The target is a DUF2345 domain-containing protein from Betaproteobacteria: QNAGIKLFAGKGKVEIQAQSDSIEVTAQKSVKLLSATETIEIAADQEILLTSGGAYIRLKGGAIEIHAPGKIDVKGASHAFSGPASMGYPLPALPTSTHAAAMQYRYHDDEPVQGAKYVATLPDGSTREGVLDSQGRMHLEDVPAGAIKVELGPDARPYARKDTTSNPDYKGERLSEADIDSIINKHGGA

The starting design is a 65-residue minibinder: DYILLVHIGPDGWTLYAKDPETDERKVLNPGDRYRFEDRWWPANAEPNDDDPRTGSVWLIQLPDD

Folding the sequences together gives this model.
Amino acid sequence: QNAGIKLFAGKGKVEIQAQSDSIEVTAQKSVKLLSATETIEIAADQEILLTSGGAYIRLKGGAIEIHAPGKIDVKGASHAFSGPASMGYPLPALPTSTHAAAMQYRYHDDEPVQGAKYVATLPDGSTREGVLDSQGRMHLEDVPAGAIKVELGPDARPYARKDTTSNPDYKGERLSEADIDSIINKHGGA
Amino acid sequence: DYILLVHIGPDGWTLYAKDPETDERKVLNPGDRYRFEDRWWPANAEPNDDDPRTGSVWLIQLPDD
Repeated sequence: QNAGIKLFAGKGKVEIQAQSDSIEVTAQKSVKLLSATETIEIAADQEILLTSGGAYIRLKGGAIEIHAPGKIDVKGASHAFSGPASMGYPLPALPTSTHAAAMQYRYHDDEPVQGAKYVATLPDGSTREGVLDSQGRMHLEDVPAGAIKVELGPDARPYARKDTTSNPDYKGERLSEADIDSIINKHGGA
Repeated sequence: DYILLVHIGPDGWTLYAKDPETDERKVLNPGDRYRFEDRWWPANAEPNDDDPRTGSVWLIQLPDD
């Protein structure tokens, strides 16, 4: 069976973001970055470092270092050295703030769901666990931007609901993953 | 600020944005936003087919304006 992974967009772009932490790409063999018809742009607020075999090129603090233990070979039709110049590059403003999320769970007759265990999966994939209080409440702090999934287990009490009344407010619809992505892109994408 | 009220009923789960001080509630359609701590949060609920007392709620914290 095929053990590889493919990311593929037949139309539109592929976008990868880590909004509060790093993206790490590591390969046992090669890493290739190719743009067949346009550009590759690499920009960072603090530093860009390229290194191999003791040689490096570093862009940091408005300076460029080109250092090697061996030969630095510069070939071209001509070479020009001029005074200083700079370019502004606006980096995207990704959401870096966190906020609280508060929820309450009740049965249709407004009786609180008590003592049910919950597991919240945060946008970074981490989990938080807890138990609803006597009023059916839970509170999450320091939640980053993105989707949160809260899984609710059963009420721990031997409770038998008297549940014969339909809720006229019930809509019956759920958001698909595509709908969720659309909401995030509409309000948070560049 | 509103809180998210998850209402578990015979038809399924209904979501409300609830004012905890006045107990006023507004029904949330799928993807409707509710406000908490000056942020807008769309929400969705997915009760389990085999035990509708349990299930999942999705919340989406939107980036800063």

The site centres on two target strands, Ala100 to Tyr107 and Ala147 to Leu152, which pair through backbone hydrogen bonds with the binder's first and sixth strands. Target loops and a helix bearing Ile180, Ile183 and His187 complete it. Throughout, residues numbered up to 65 are the binder's, and higher numbers are the target's.

All structures and outcomes here are computed predictions, unconfirmed by experiment. Each mutant is made from, and compared with, the reference, meaning the best design so far.

## Mutant 1: Phe36

Tyrosine in place of Phe36 gives a predicted tighter binder than the starting design, and becomes the reference. On the fourth strand, either ring lies against the target's Ala100, Ala101 and Ala102. The added hydroxyl finds no steady partner, so the contacts leave the gain unexplained.

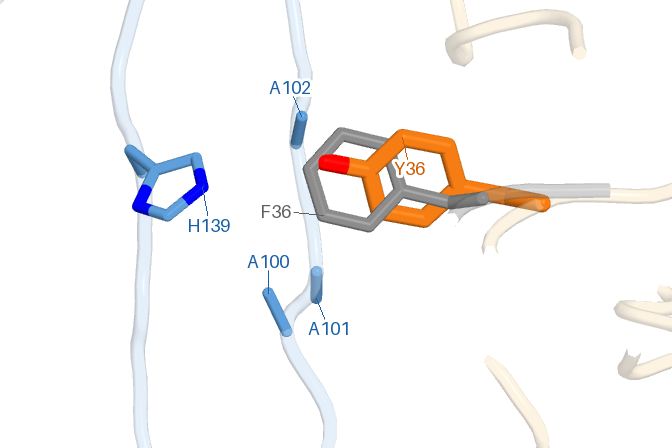
Tyrosine (orange) in place of Phe36 (gray), with target Ala100, Ala101, Ala102 and His139 (blue). In every panel, a dashed line is a polar contact in that particular model; a bond that most other predictions lack is treated as absent in the text.

## Mutant 2: Val6

With lysine in place of Val6, the modelled interface binds far worse. Valine pairs its backbone with Gln104 and Arg106 and rests against Tyr105. The mutant cannot be placed reliably, but a long, charged side chain probably suits this spot less than a compact one that favors strands.

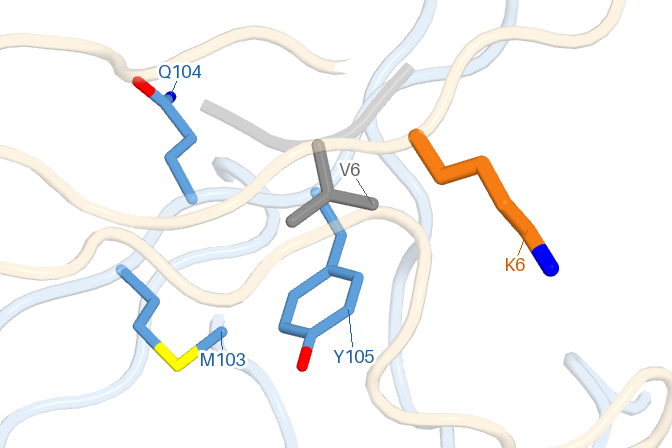
Lysine in place of Val6, with target Met103, Gln104 and Tyr105.

## Mutant 3: Asp11

According to the model, glycine in place of Asp11 likely diminishes binding greatly. This loop aspartate touches and hydrogen-bonds to Ser166. Glycine removes the side chain and may loosen the loop, though the mutant's position is too uncertain to confirm either as the cause.

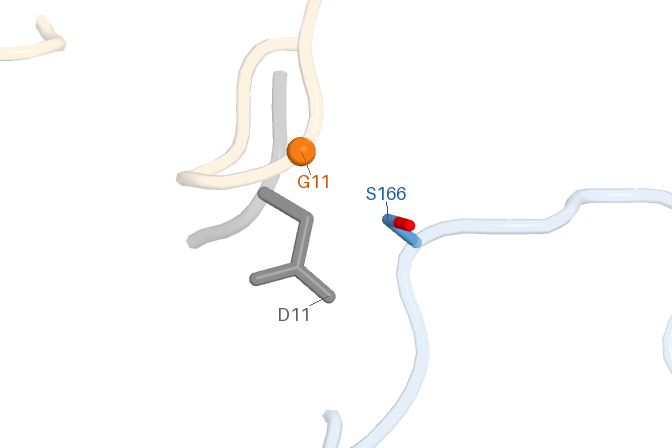
Glycine in place of Asp11, with target Ser166.

## Mutant 4: Pro42

Isoleucine in place of Pro42 yields a much tighter predicted binder and is carried forward. Proline, on the fifth strand, has no lasting target contact, whereas isoleucine meets Ile183 of the helix. Trp58 also reaches Ile180 and Pro63 reaches His187, although Leu4 loses its backbone bond to Ala102. Better hydrophobic packing along the helix is a plausible cause, as is a more regular strand without proline.

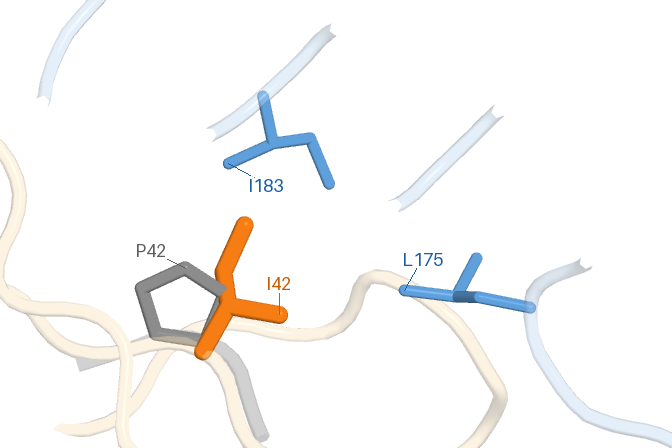
Isoleucine in place of Pro42, with target Leu175 and Ile183.

## Mutant 5: Tyr16

With leucine in place of Tyr16, the computed interface binds about the same, and the reference stays. Tyrosine, on the second strand, hydrogen-bonds to Asn167 and Asp169. Leucine loses these bonds, and Asp23 loses its salt bridge to Arg106. Exposed hydrogen bonds compete with water, which may explain why the tyrosine is dispensable.

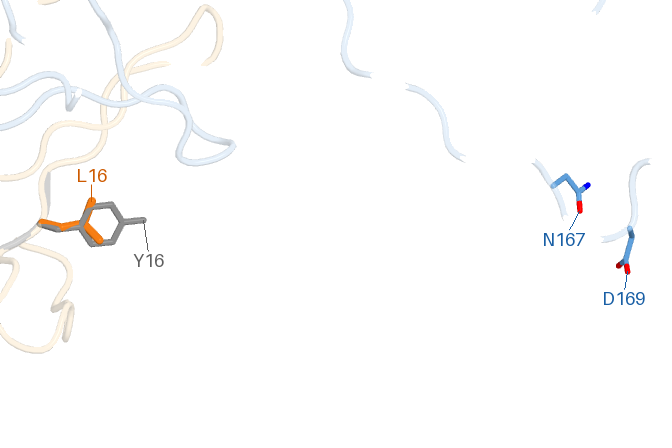
Leucine in place of Tyr16, with target Asn167 and Asp169.

## Mutant 6: Thr14

The model suggests that lysine in place of Thr14 has little effect on binding, so threonine stays. Threonine sits against Asp169 and Tyr170, while lysine only grazes Tyr170 and forms no salt bridge with Asp169. Asp11 also lets go of Tyr170 as Pro10 meets His108. This edge of the interface seems tolerant.

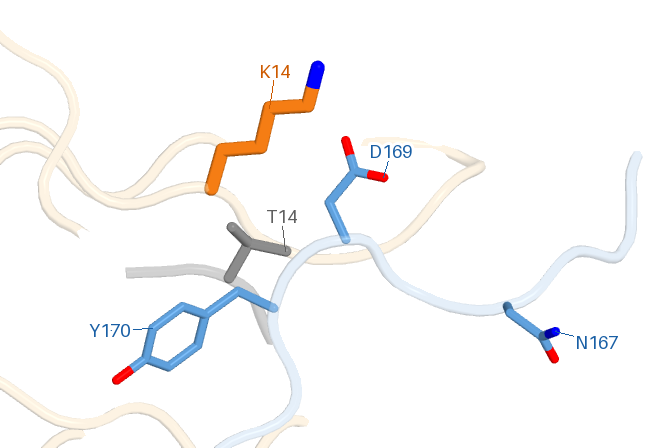
Lysine in place of Thr14, with target Asn167, Asp169 and Tyr170.

## Mutant 7: Pro52

Glycine in place of Pro52 produces a tighter predicted binder, which becomes the reference. Neither residue touches the target consistently, so contacts offer no explanation. Glycine may let this loop relax as it leads into the sixth strand.

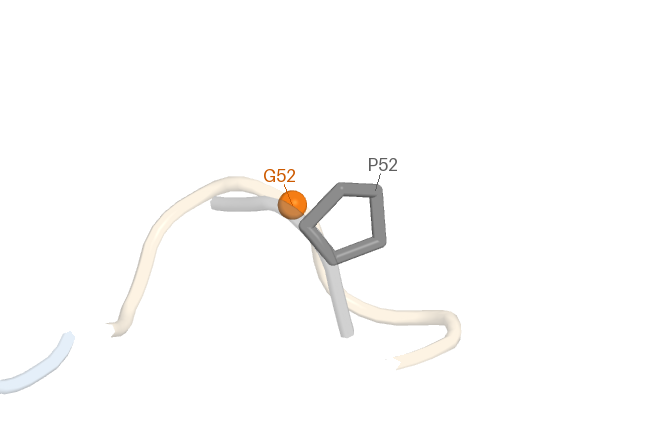
Glycine in place of Pro52, with no target residue near enough to draw.

## Mutant 8: Leu59

With alanine in place of Leu59, the interface is predicted to bind worse, and leucine stays. Both residues keep the sixth strand's backbone bond to Ile148. The cost presumably comes from lost hydrophobic bulk, which may support the strand or its neighbors.

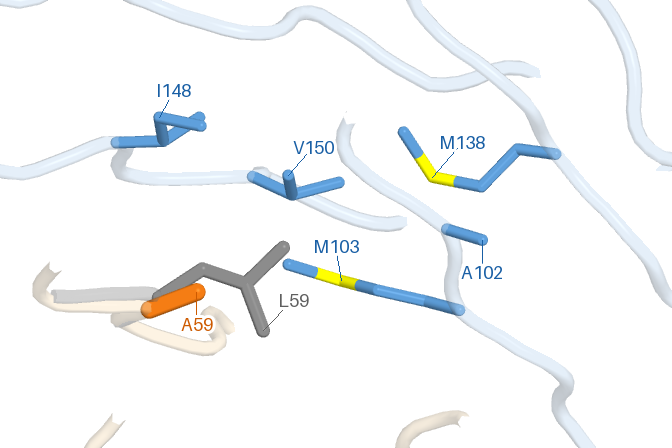
Alanine in place of Leu59, with target Met103, Ile148 and Val150.

## Mutant 9: Tyr36

By the model's account, phenylalanine in place of Tyr36 likely weakens binding, so tyrosine is kept. The ring still covers Ala100 to Ala102, and Gln61 gains a hydrogen bond to His99. This reversal of the first edit supports the preference for tyrosine without revealing its cause.

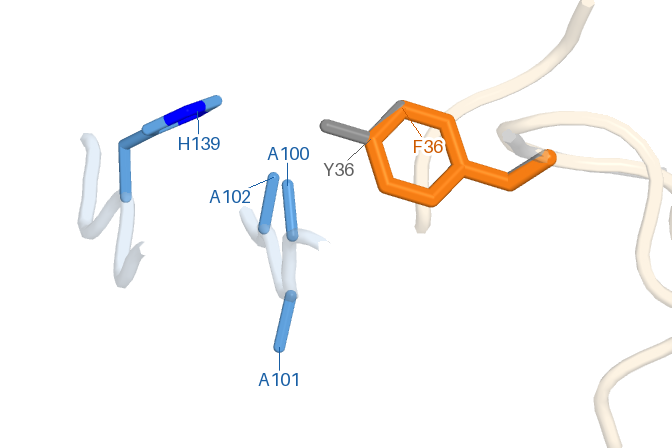
Phenylalanine in place of Tyr36, with target Ala100, Ala101, Ala102 and His139.

## Mutant 10: Asn44

Glutamate in place of Asn44 makes a looser predicted binder and is dropped. Both residues lie against Arg174 and Leu175 from the fifth strand, and glutamate adds a salt bridge to Arg174 and a hydrogen bond to the Leu175 backbone. These gains do not explain the outcome; perhaps stripping water from the charge costs more than they return.

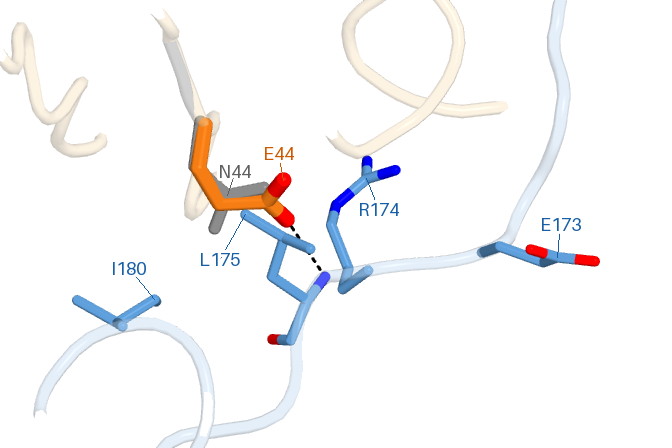
Glutamate in place of Asn44, with target Glu173, Arg174 and Leu175.

## Mutant 11: Arg25

With tyrosine in place of Arg25, the modelled interface binds much worse. This third-strand arginine forms a salt bridge with Asp110, despite lying near the positive Arg106. Tyrosine cannot supply that charge, a possible cause, but the model finds no dependable placement for the mutant.

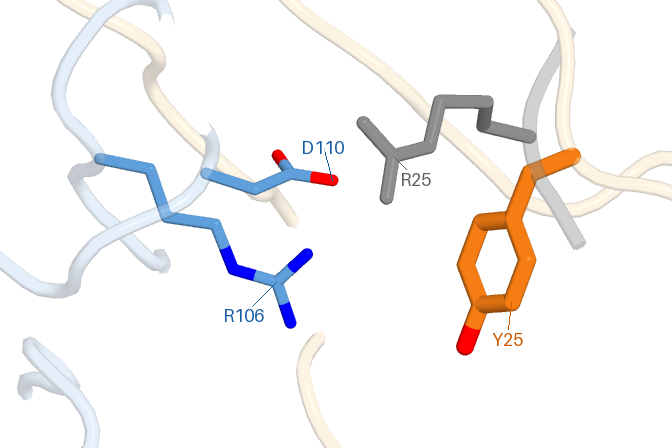
Tyrosine in place of Arg25, with target Arg106 and Asp110.

## Mutant 12: Trp58

The prediction is that phenylalanine in place of Trp58 diminishes binding, so tryptophan stays. From the sixth strand, tryptophan spans Ala147, Ile148, Lys149 and Ile180, while phenylalanine keeps only Lys149. The larger ring appears necessary to bridge the target's strand and helix.

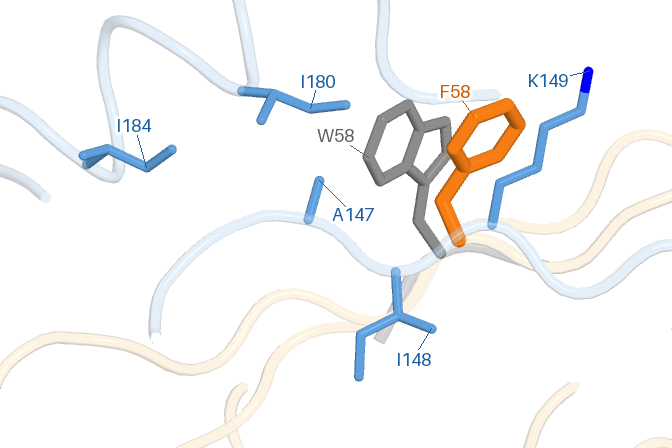
Phenylalanine in place of Trp58, with target Ala147, Ile148, Lys149 and Ile180.

## Mutant 13: Asp23

Leucine in place of Asp23 gives a looser computed binder and is not kept. Aspartate, on the third strand, forms a salt bridge with Arg106, though it also lies near the negative Asp110. Leucine engages neither, and a new bridge from Asp51 to Arg161 apparently fails to compensate.

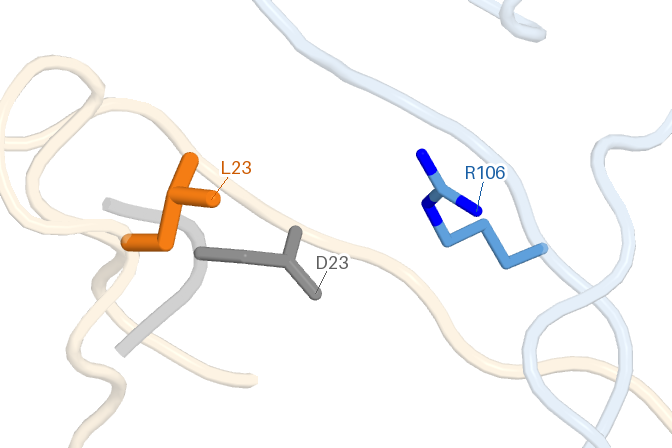
Leucine in place of Asp23, with target Arg106.

## Mutant 14: Ile8

With tryptophan in place of Ile8, the predicted interface binds far worse. Both first-strand residues make backbone bonds to Arg106 and His108 and touch Tyr107 and Val113. Those unchanged partners cannot explain the loss, but the bulky ring may crowd a space that fits isoleucine.

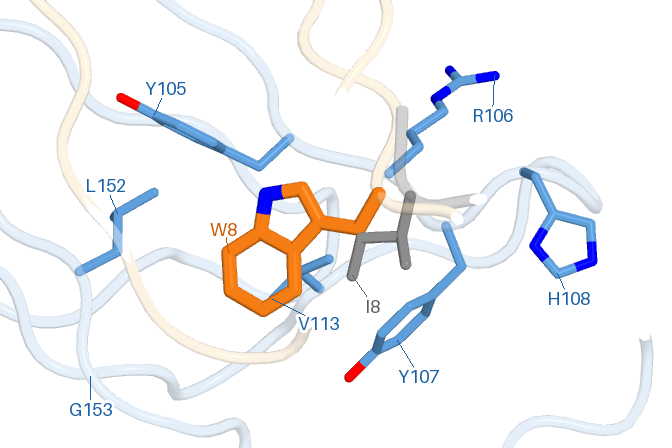
Tryptophan in place of Ile8, with target Arg106, Tyr107, His108 and Val113.

## Mutant 15: Leu5

From the model's output, aspartate in place of Leu5 likely leaves binding about unchanged, and leucine stays. Leucine rests on Gln104 and Arg106; aspartate instead forms a salt bridge with Arg106, close to the like-charged Asp110. Meanwhile Asp23 loses its own bridge to Arg106, and Ile8 its backbone bond to His108, so gains and losses may cancel.

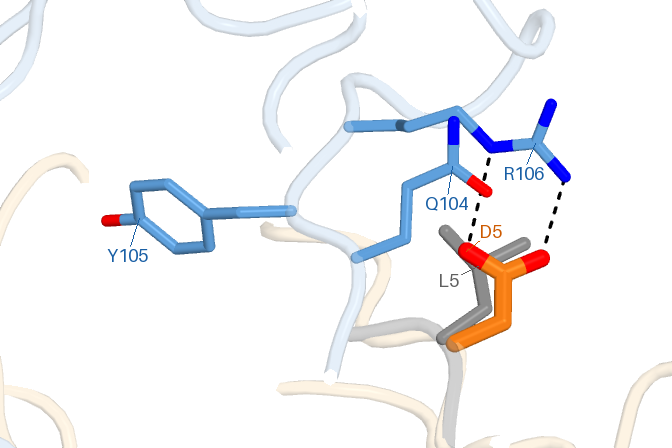
Aspartate in place of Leu5, with target Gln104, Tyr105 and Arg106.

## Mutant 16: Asp23

Glutamine in place of Asp23 results in a far looser predicted binder. Like leucine, it loses the Arg106 salt bridge and finds no steady contact, suggesting that polarity cannot substitute for charge. Why it fares worse than leucine is unclear. Mutant 5 loses the bridge harmlessly, so aspartate may also matter within the binder itself.

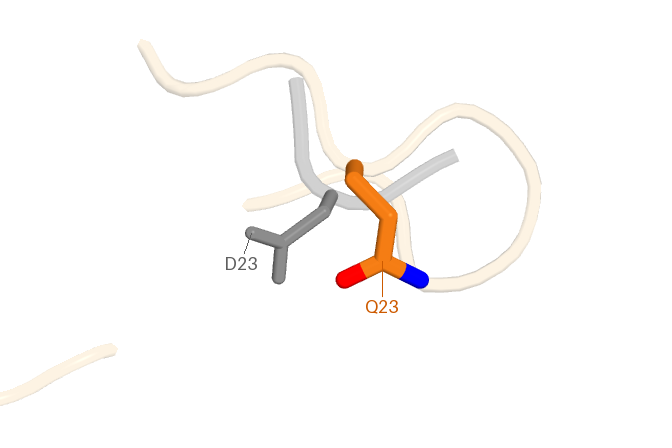
Glutamine in place of Asp23, with no target residue close enough to show.

## Mutant 17: Arg25

With glutamine in place of Arg25, the computed interface binds worse, and arginine stays. The Asp110 salt bridge disappears, along with the hydrogen bond from His7 to Asp110 and the bridge from Asp23 to Arg106. Together with the tyrosine result, this suggests that arginine holds a charged network together.

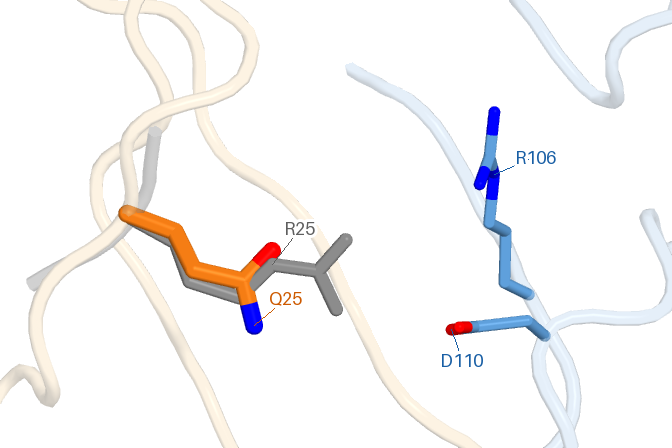
Glutamine in place of Arg25, with target Arg106 and Asp110.

## What the predictions favor

The best design is mutant 7, which carries Tyr36, Ile42 and Gly52: DYILLVHIGPDGWTLYAKDPETDERKVLNPGDRYRYEDRWWIANAEPNDDDGRTGSVWLIQLPDD

Its interface is confidently modelled, and its predicted binding is far better than that of the starting design.

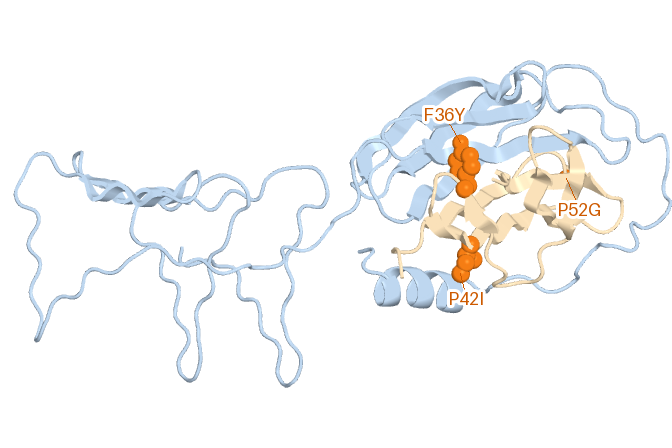
The final complex, with the target pale blue, the binder pale orange and the changed side chains as orange spheres.

The predictions favor a binder that pairs with both target strands and packs against the helix. That means branched hydrophobic side chains at Val6, Ile8 and Leu59, the large Trp58 ring between strand and helix, Ile42 against Ile183, and Tyr36 over the target's alanines. They also favor Asp23 and Arg25 opposite Arg106 and Asp110, Asp11 near Ser166, and glycine at 52. Binder positions 5, 14 and 16 tolerate the edits tried.

The changes to avoid are lysine at 6, tryptophan at 8, glycine at 11, smaller side chains at 58 or 59, and neutral residues at 23 or 25. As glutamate at 44 shows, an added salt bridge need not improve predicted binding.